# Editing a minibinder against N-(5'-phosphoribosyl)anthranilate isomerase

The target's N-terminal methionine marked the binding site, a patch of loops and strands where hydrophobic side chains lay among aspartates. The target was N-(5'-phosphoribosyl)anthranilate isomerase from Planctomycetota, and the binder was a helical protein of 91 residues. All structures and outcomes came from computational prediction, not measurement.

Target sequence: MIRVKICGITTVEDARMASEAGADALGFNFYQQSPRSVSVEMAVQIAHAIPADVVRVGVFVNETVQSIRRVVEQVGLDQVQLHGDEPPEFLANFVDVSLIRAFRCRDEGWGPVQSYLEQCTKQNVTPAAVLLDAYSANSYGGTGHRLDWHMVADRERSIGDMPTLLAGGLNPDNVGDAITIARPTGVDVASGVETEPGIKSKELVTRFVNASRRAFENPQ

Starting binder: MSRRRRRRRRRRKIIRILQRAIRILRRRMRRRPDEDDRKLLRRLRELKRAVRRGADPRVVLYLFHRLFFYPGRYRRIIRRIRREIRRLFFG

Backbone model:
């Protein structure tokens, strides 16, 4: 079960540490412009070094089907996270890997996500889960507007029982509240557990996983 | 061998794998069932029924893609189900 995903893994050491801390899934970013990007060769080494029951998730932004399939096979990815503008018909190309469709959330409510999933239904495709990435929770005019966690709790009216990962701006200090308020299916973190882009802190990862598990085990 | 006969054989194989997955899950649920285990069981049963009835391949793929929150301990059996569904539609 994927409750806690640590994304932006770039080294074998950090992958082992996050796995030992109890992460359910590790994310590998294959978008070369990301400060958390990892080479396919390094991702292969990491995948060989971590336990078999840790889920391997590849993150892609507007890549070709052919390129994604090659990376899936080379690394042994279990899931593909589509974090770009990939349209619903793109999903039909992936029958042997589970898809996470990530949305860069703005102050638009559920409309864009709901519309996307309706088009998926019309085309007889579906993601396995959606990921809600708060679009720069503290950027754009310095508003500090995070995704409203209460809206996420009320998601059934808009997207039904679609498994939902909450991401963006999460860290060890806020993830407990995020889970309690939003009641997501799982949580995702990248920078909130780093000392610098692409380098994880053992202390922050451990605190994040523990706070997340405590909150999931004690639903309020 | 005809395409129709190959598809029927592959369908029967998928059903057997799904039955095994359901038995494994039910055994574990006897000790400590949780909501995720109940959701997975319902979805495995739904997928099995659709495959048994010869449902449209798109319906089968839709139901399969909904198997997201399987526990890491089921990773091996879920990968096996995935492989056989791929063979049904692309092999």
């Amino acid at each position: 079960m994927i409750r806690v995903k640590i994304c932006g893994i770039t080294t074998v050491e950090d992958a082992r540490m996050a796995s030992e801390a109890g992460a359910d899934a590790l994310g590998f970013n294959f978008y070369q412009q990301s400060p958390r990007s990892v080479s396919v060769e390094m991702a292969v080494q990491i995948a060989h070094a971590i336990p078999a029951d840790v889920v391997r998730v590849g993150v892609f932004v507007n890549e070709t089907v052919q390129s994604i399939r090659r990376v899936v096979e080379q690394v042994g990815l279990d899931q593909v996270q589509l974090h770009g503008d990939e349209p619903p018909e793109f999903l039909a190309n992936f029958v042997d890997v589970s898809l996470i469709r990530a949305f860069r959330c703005r102050d638009e409510g559920w409309g864009p996500v709901q519309s996307y999933l309706e088009q998926c239904t019309k085309q007889n495709v579906t993601p396995a889960a959606v990921l809600l990435d708060a679009y720069s929770a503290n950027s754009y005019g310095g508003t500090g507007h995070r995704l409203d966690w209460h809206m996420v709790a009320d998601r059934e009216r808009s997207i039904g029982d679609m498994p939902t990962l909450l991401a963006g701006g999460l860290n060890p200090d806020n993830v407990g509240d995020a889970i309690t308020i939003a009641r997501p299916t799982g949580v995702d973190v990248a920078s909130g557990v780093e000392t610098e882009p692409g380098i994880k802190s053992k202390e922050l990862v451990t605190r994040f996983v523990n706070a997340s598990r405590r909150a999931f085990e004690n639903p309020q | 061998m005809s395409r129709r006969r190959r598809r029927r054989r592959r369908r029967r194989k998928i059903i057997r794998i799904l039955q095994r997955a359901i038995r494994i899950l039910r055994r574990r649920m006897r000790r400590r069932p949780d909501e995720d285990d109940r959701k997975l069981l319902r979805r495995l049963r739904e997928l099995k029924r659709a495959v048994r009835r010869g449902a449209d391949p798109r319906v089968v793929l839709y139901l399969f893609h909904r198997l997201f929150f399987y526990p890491g301990r089921y990773r091996r059996i879920i990968r096996r189900i995935r492989r056989e569904i791929r063979r049904l539609f692309f092999g």

Each round edited the best design so far, called the parent. Edits were carried forward only where stated.

## Round 1: R43K, R66Y, R82F

Binder R43 (helix 2) and R66 (helix 3), which formed salt bridges with target D161, became lysine and tyrosine. R82 (helix 4), hydrogen-bonded to the backbone of target D96, became phenylalanine. The variant ranked worse. It could not be placed confidently on the target, possibly because several polar links were disturbed together.

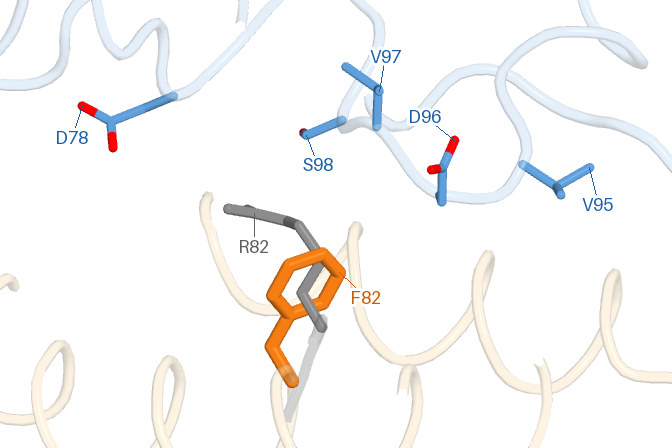
R82F near target V95, D96 and V97, with the old side chain gray, the new one orange and target residues blue. In every panel, a dashed line is a polar contact in that particular model; the discussion ignores those that don't recur across predictions.

## Round 2: R58P

Proline replaced binder R58, which rested against target N124 from helix 3. The edit was predicted to be tolerated. P58 touched the same residue, suggesting that this contact needed neither length nor charge.

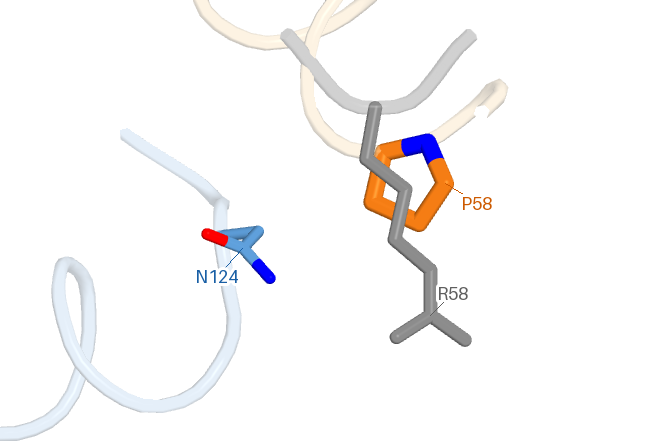
R58P beside target N124.

## Round 3: F68I

Binder F68 in helix 3, which contacted target I2, Q79, I100, A128 and A129, became isoleucine. The ranking was essentially unchanged. I68 met target S98 and hydrogen-bonded to Q79 through its own backbone, perhaps offsetting the lost ring contacts.

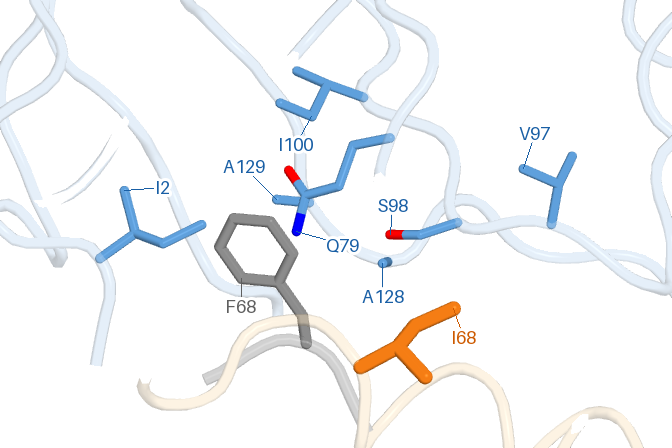
F68I among target I2, Q79, S98 and I100.

## Round 4: L61F

Binder L61 in helix 3 lay against target V95 and was changed to phenylalanine. The modelled interaction got stronger, and the edit was kept. F61 covered target V95 and D96, while binder H65 gained contacts with D96 and S98 and a hydrogen bond to the V97 backbone. The broader side chain probably seated the helix better along this loop, although binder F69 lost target I2.

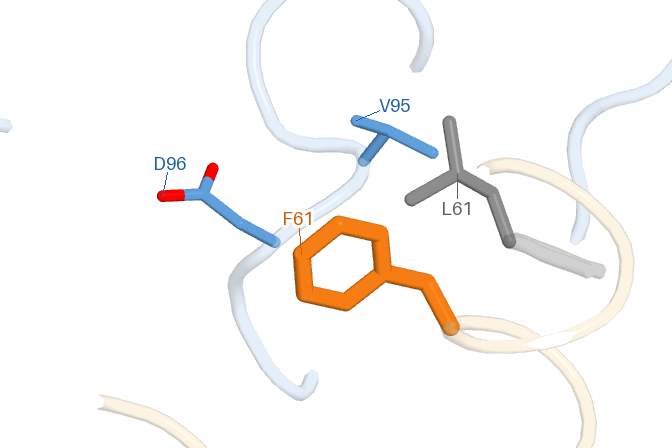
L61F beside target V95 and D96.

## Round 5: R58Y, R86K

Tyrosine replaced binder R58, then hydrogen-bonded to the backbone of target N124, and lysine replaced R86 in helix 4, a salt-bridge partner of target D96. The predicted effect was neutral. Y58 lay against target N124 and V125, and K86 preserved the salt bridge, suggesting that either cation could serve there.

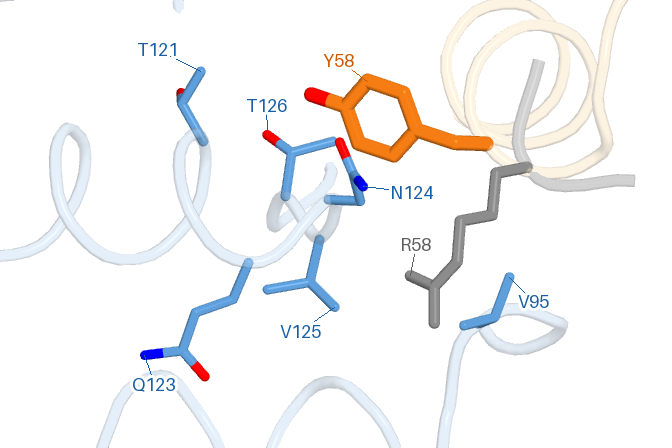
R58Y near target N124, V125 and T126.

## Round 6: F68V, F69D

Two binder phenylalanines in helix 3 became valine and aspartate. F68 had touched target Q79, while F69 had contacted M1, P163 and T185. The pair was predicted to be severely damaging. No reliable binding arrangement emerged. Placing a carboxylate in largely nonpolar surroundings was a plausible cause, though its effect could not be separated from that of the shorter V68.

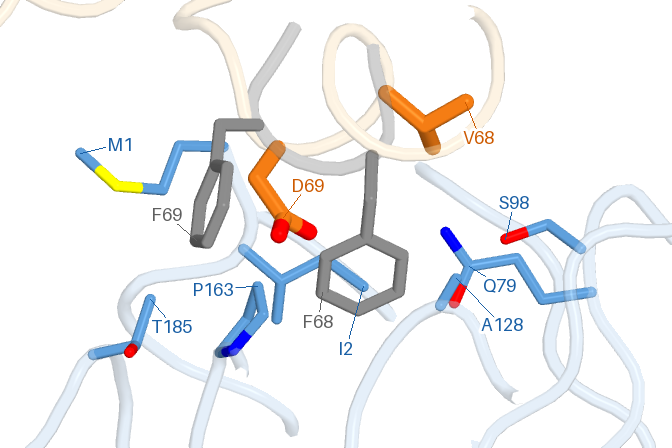
F68V and F69D near target M1, Q79, P163 and T185.

## Round 7: F64W, F68L, F69Y

Binder F68 and F69, with the same contacts as before, became leucine and tyrosine. F64 in helix 3, which had no consistent target partner, became tryptophan. This design was inferior by the score. W64 grazed target S98, L68 retained Q79, and Y69 hydrogen-bonded to Q79 while contacting I2, A128, A129, P163 and T185. The backbone hydrogen bond from F69 to target M1 was gone, but the contacts offered no clear explanation.

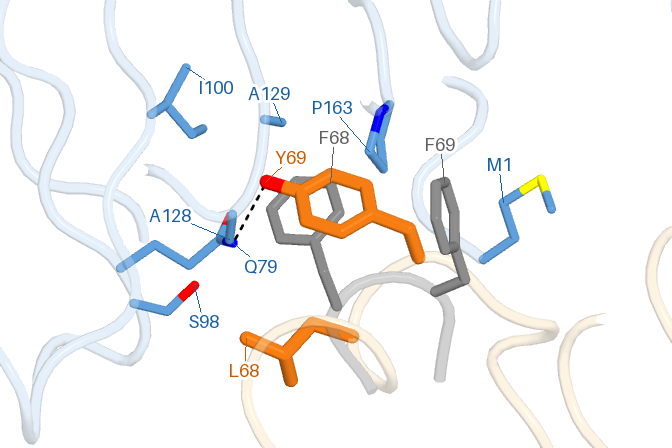
F68L and F69Y near target Q79, A128, A129 and P163.

## Round 8: F61L, P71R

Binder F61, which covered target V95 and D96, reverted to leucine, and loop residue P71, in slight contact with target M1, became arginine. The modelled interaction got weaker. R71 formed a salt bridge with target D24, but L61 only brushed V95 and binder H65 lost its packing against S98. Given round 4, removing the ring probably contributed.

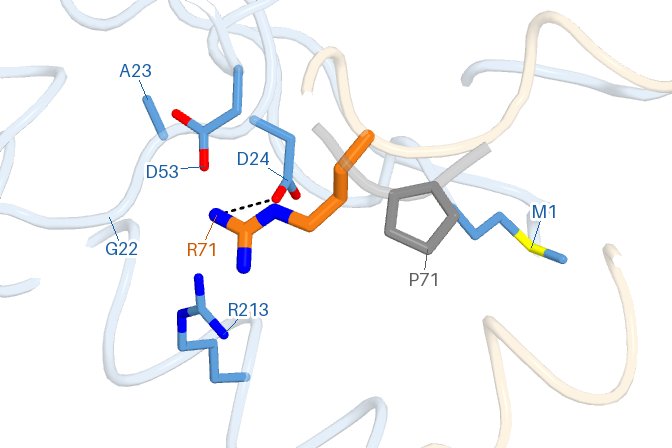
P71R near target M1 and D24.

## Round 9: F69M, Y70F

Methionine replaced binder F69, which contacted target M1, P163 and T185. Phenylalanine replaced loop residue Y70, which skimmed target M1 and I2. The predicted effect was positive, and both edits entered the parent. M69 made backbone hydrogen bonds with target M1 and I2 and fitted among these residues, A129 and P163, while F70 settled against M1. A flexible side chain beside a less polar ring may have suited the hydrophobic N-terminus, but neither edit was tested alone.

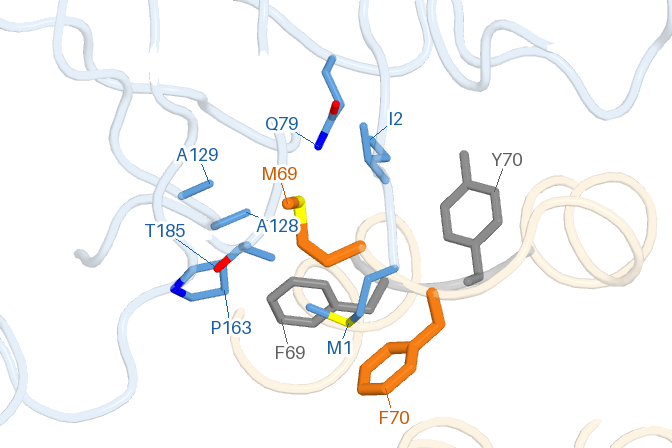
F69M and Y70F around target M1, I2, A129 and P163.

## Round 10: I17L, R58P, R75L

Leucines replaced binder I17, a helix 1 residue without steady target contact, and R75 in helix 4, which touched target D53 and V55 and hydrogen-bonded to the D53 backbone. Binder R58, now contacting target V95 and Q123, became proline. The variant ranked far better and became the parent.

L75 retained contact with target D53 and V55, P58 met N124, and L17 stayed off the interface. Binder H65 and F68 both gained interactions with target S98. Leucine plausibly suited the nonpolar V55 better than arginine had. R58P alone had been neutral in an earlier parent, but the separate contributions here remained unresolved.

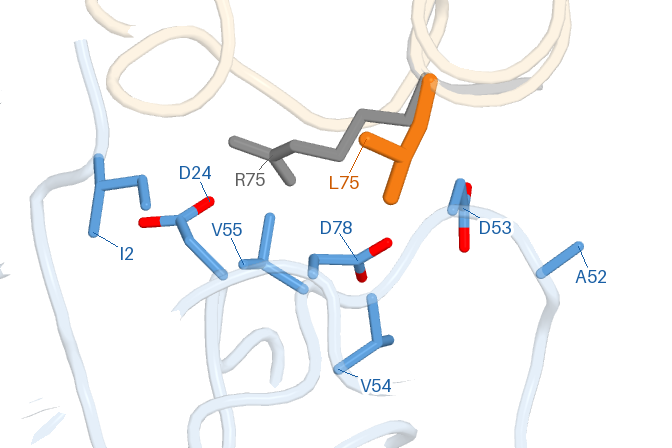
R75L near target D53, V54 and V55.

## Round 11: L75F

Binder L75, lying against target D53 and V55, was enlarged to phenylalanine. The predicted effect was negative. F75 kept both partners and also reached target D78. A bulky ring beside that carboxylate may have fitted less well despite the added contact.

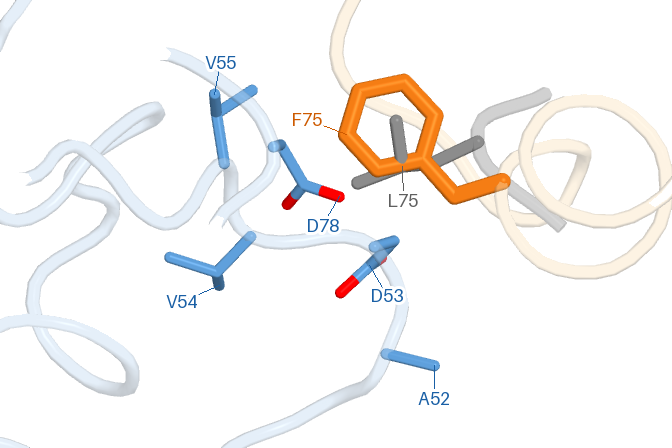
L75F near target D53, V55 and D78.

## Round 12: F68N

Asparagine replaced binder F68, which by then contacted target D78, Q79 and S98. The result ranked worse than the parent. N68 hydrogen-bonded to target S98 and, through its backbone, to Q79, but no longer reached D78. Binder H65 and D36 lost hydrogen bonds to target S98 and M1, respectively. Since isoleucine had been tolerated earlier, nonpolar bulk seemed more useful here than polar bonding.

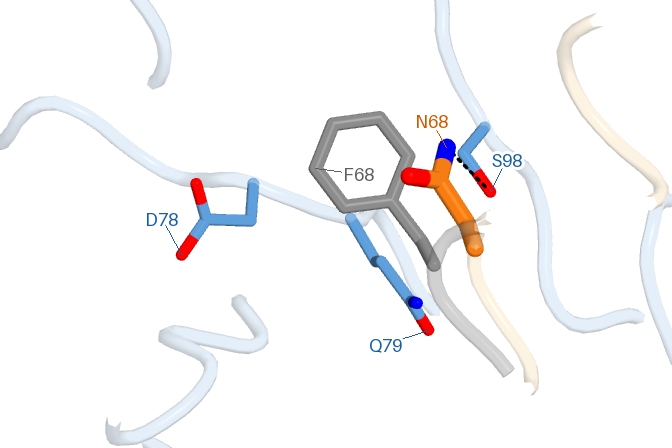
F68N beside target D78, Q79 and S98.

## Round 13: I24A, R73P

Binder I24 in helix 1, which lacked a stable target contact, became alanine. Loop residue R73, which grazed target D53, became proline. The pair was predicted to be advantageous and was retained. Neither position gained a partner, but binder P71 reached target I2 and D24, and M69 regained M1 while losing P163. Proline may have stiffened the loop in a useful shape, although an indirect effect of I24A was also possible.

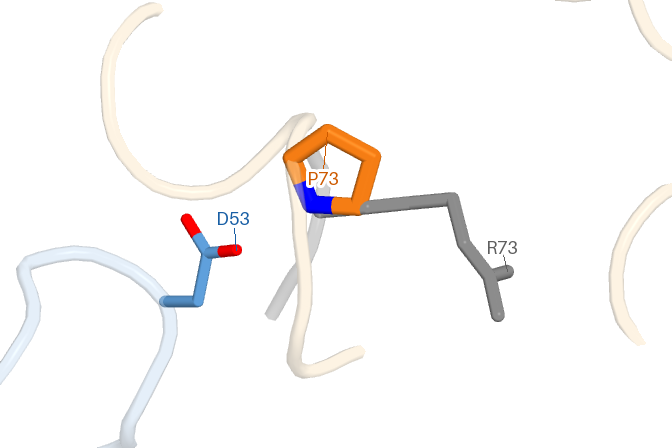
R73P beside target D53.

## Round 14: R66Q, M69W

Glutamine replaced binder R66, which paired with target D161 and touched P163. Tryptophan replaced M69, which lay among target M1, I2 and A129. The modelled interaction weakened. W69 extended to target L165 and T185, but Q66 only skimmed A128 and P163, and the salt bridges from binder R43 and R66 to D161 both vanished. Lost charge pairing, displacement by the large indole, or both could have been responsible.

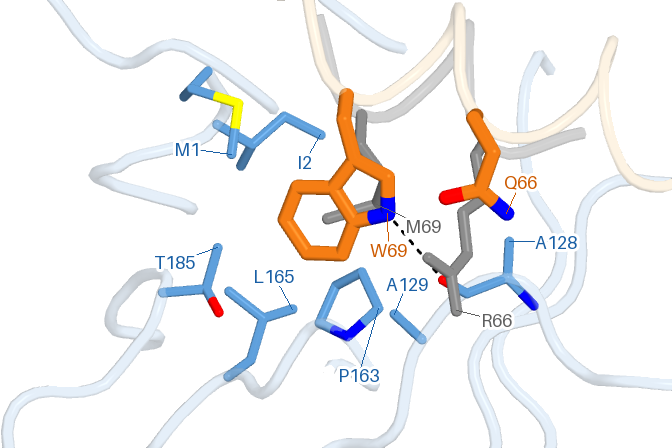
R66Q and M69W near target I2, A128, P163 and L165.

## Round 15: K48L, D56S

Binder K48 in helix 2 and D56 in a loop, neither in regular contact with the target, became leucine and serine. The variant ranked about level with the parent. Both new residues also stayed off the interface, which probably explained the result.

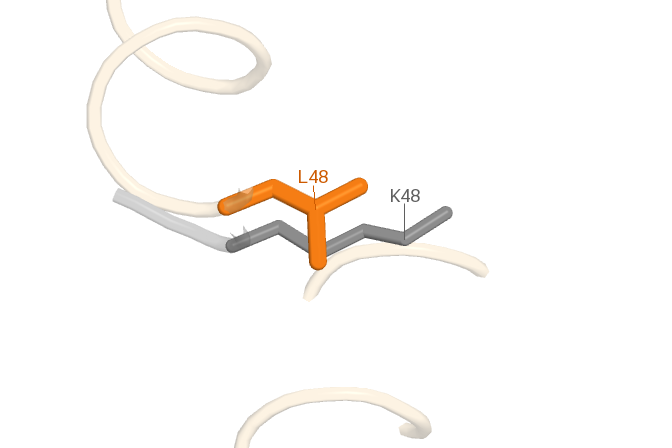
K48L, with no target residue near enough to be drawn.

## Round 16: F68Y, P71A

Tyrosine replaced binder F68, which touched target D78, Q79 and S98, and alanine replaced P71, which contacted target M1, I2 and D24. Together the edits were predicted to be damaging. Y68 kept the same partners, whereas A71 merely brushed target V55, and binder G72 lost its backbone hydrogen bond with target D53. This suggested a loosened loop, without excluding a cost from the new hydroxyl.

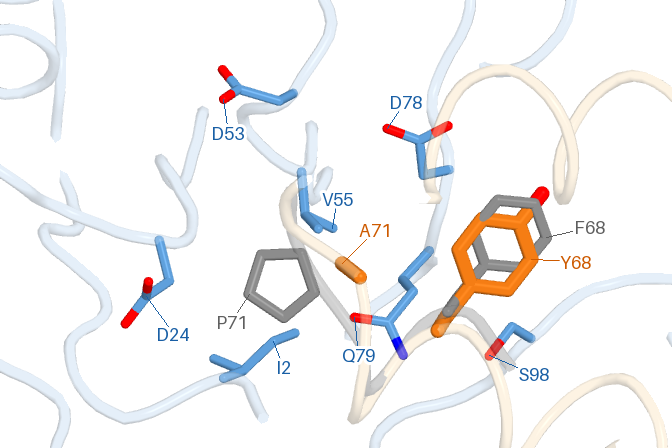
F68Y and P71A near target I2, D24, V55, Q79 and S98.

## The final design and what the predictions favored

The best design came from round 13 and ranked far better than the start. It carried I17L, I24A, R58P, L61F, F69M, Y70F, R73P and R75L, and its interface was predicted with confidence.

Final binder: MSRRRRRRRRRRKIIRLLQRAIRALRRRMRRRPDEDDRKLLRRLRELKRAVRRGADPPVVFYLFHRLFMFPGPYLRIIRRIRREIRRLFFG

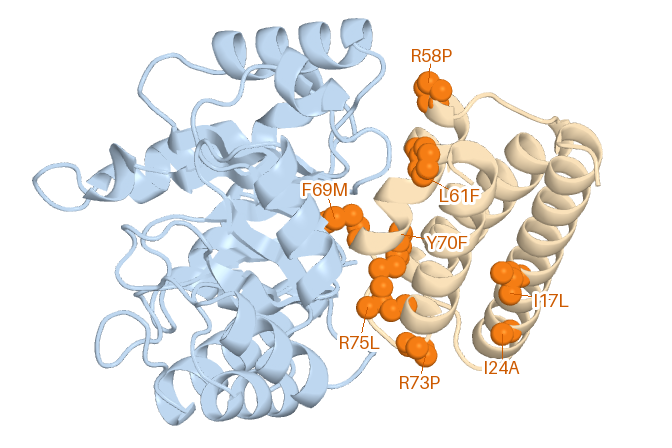
The final complex, with the target pale blue, the binder pale orange and side chains that differ from the start as orange spheres.

The predictions favored nonpolar side chains fitted around hydrogen bonds to the target's backbone. An aromatic ring at binder position 61 covered target V95 and D96, while H65 bonded to the same loop. Binder M69, F70 and P71 gathered around target M1, and the loop was favored with prolines at 71 and 73, although these were tested only alongside other edits. Position 68 suited a sizeable hydrophobic residue, and position 75 suited leucine against target V55. Position 58 accepted varied side chains.

Around these contacts, the best design retained complementary charges: binder D36 with target R3, R43 and R66 with D161, R79 with D78, and R86 with D96. The predictions disfavored asparagine at 68 and phenylalanine at 75, as well as combinations that removed R66 or P71 or put aspartate, tyrosine or tryptophan at 69. Reaching more target residues with a larger side chain did not reliably improve predicted binding.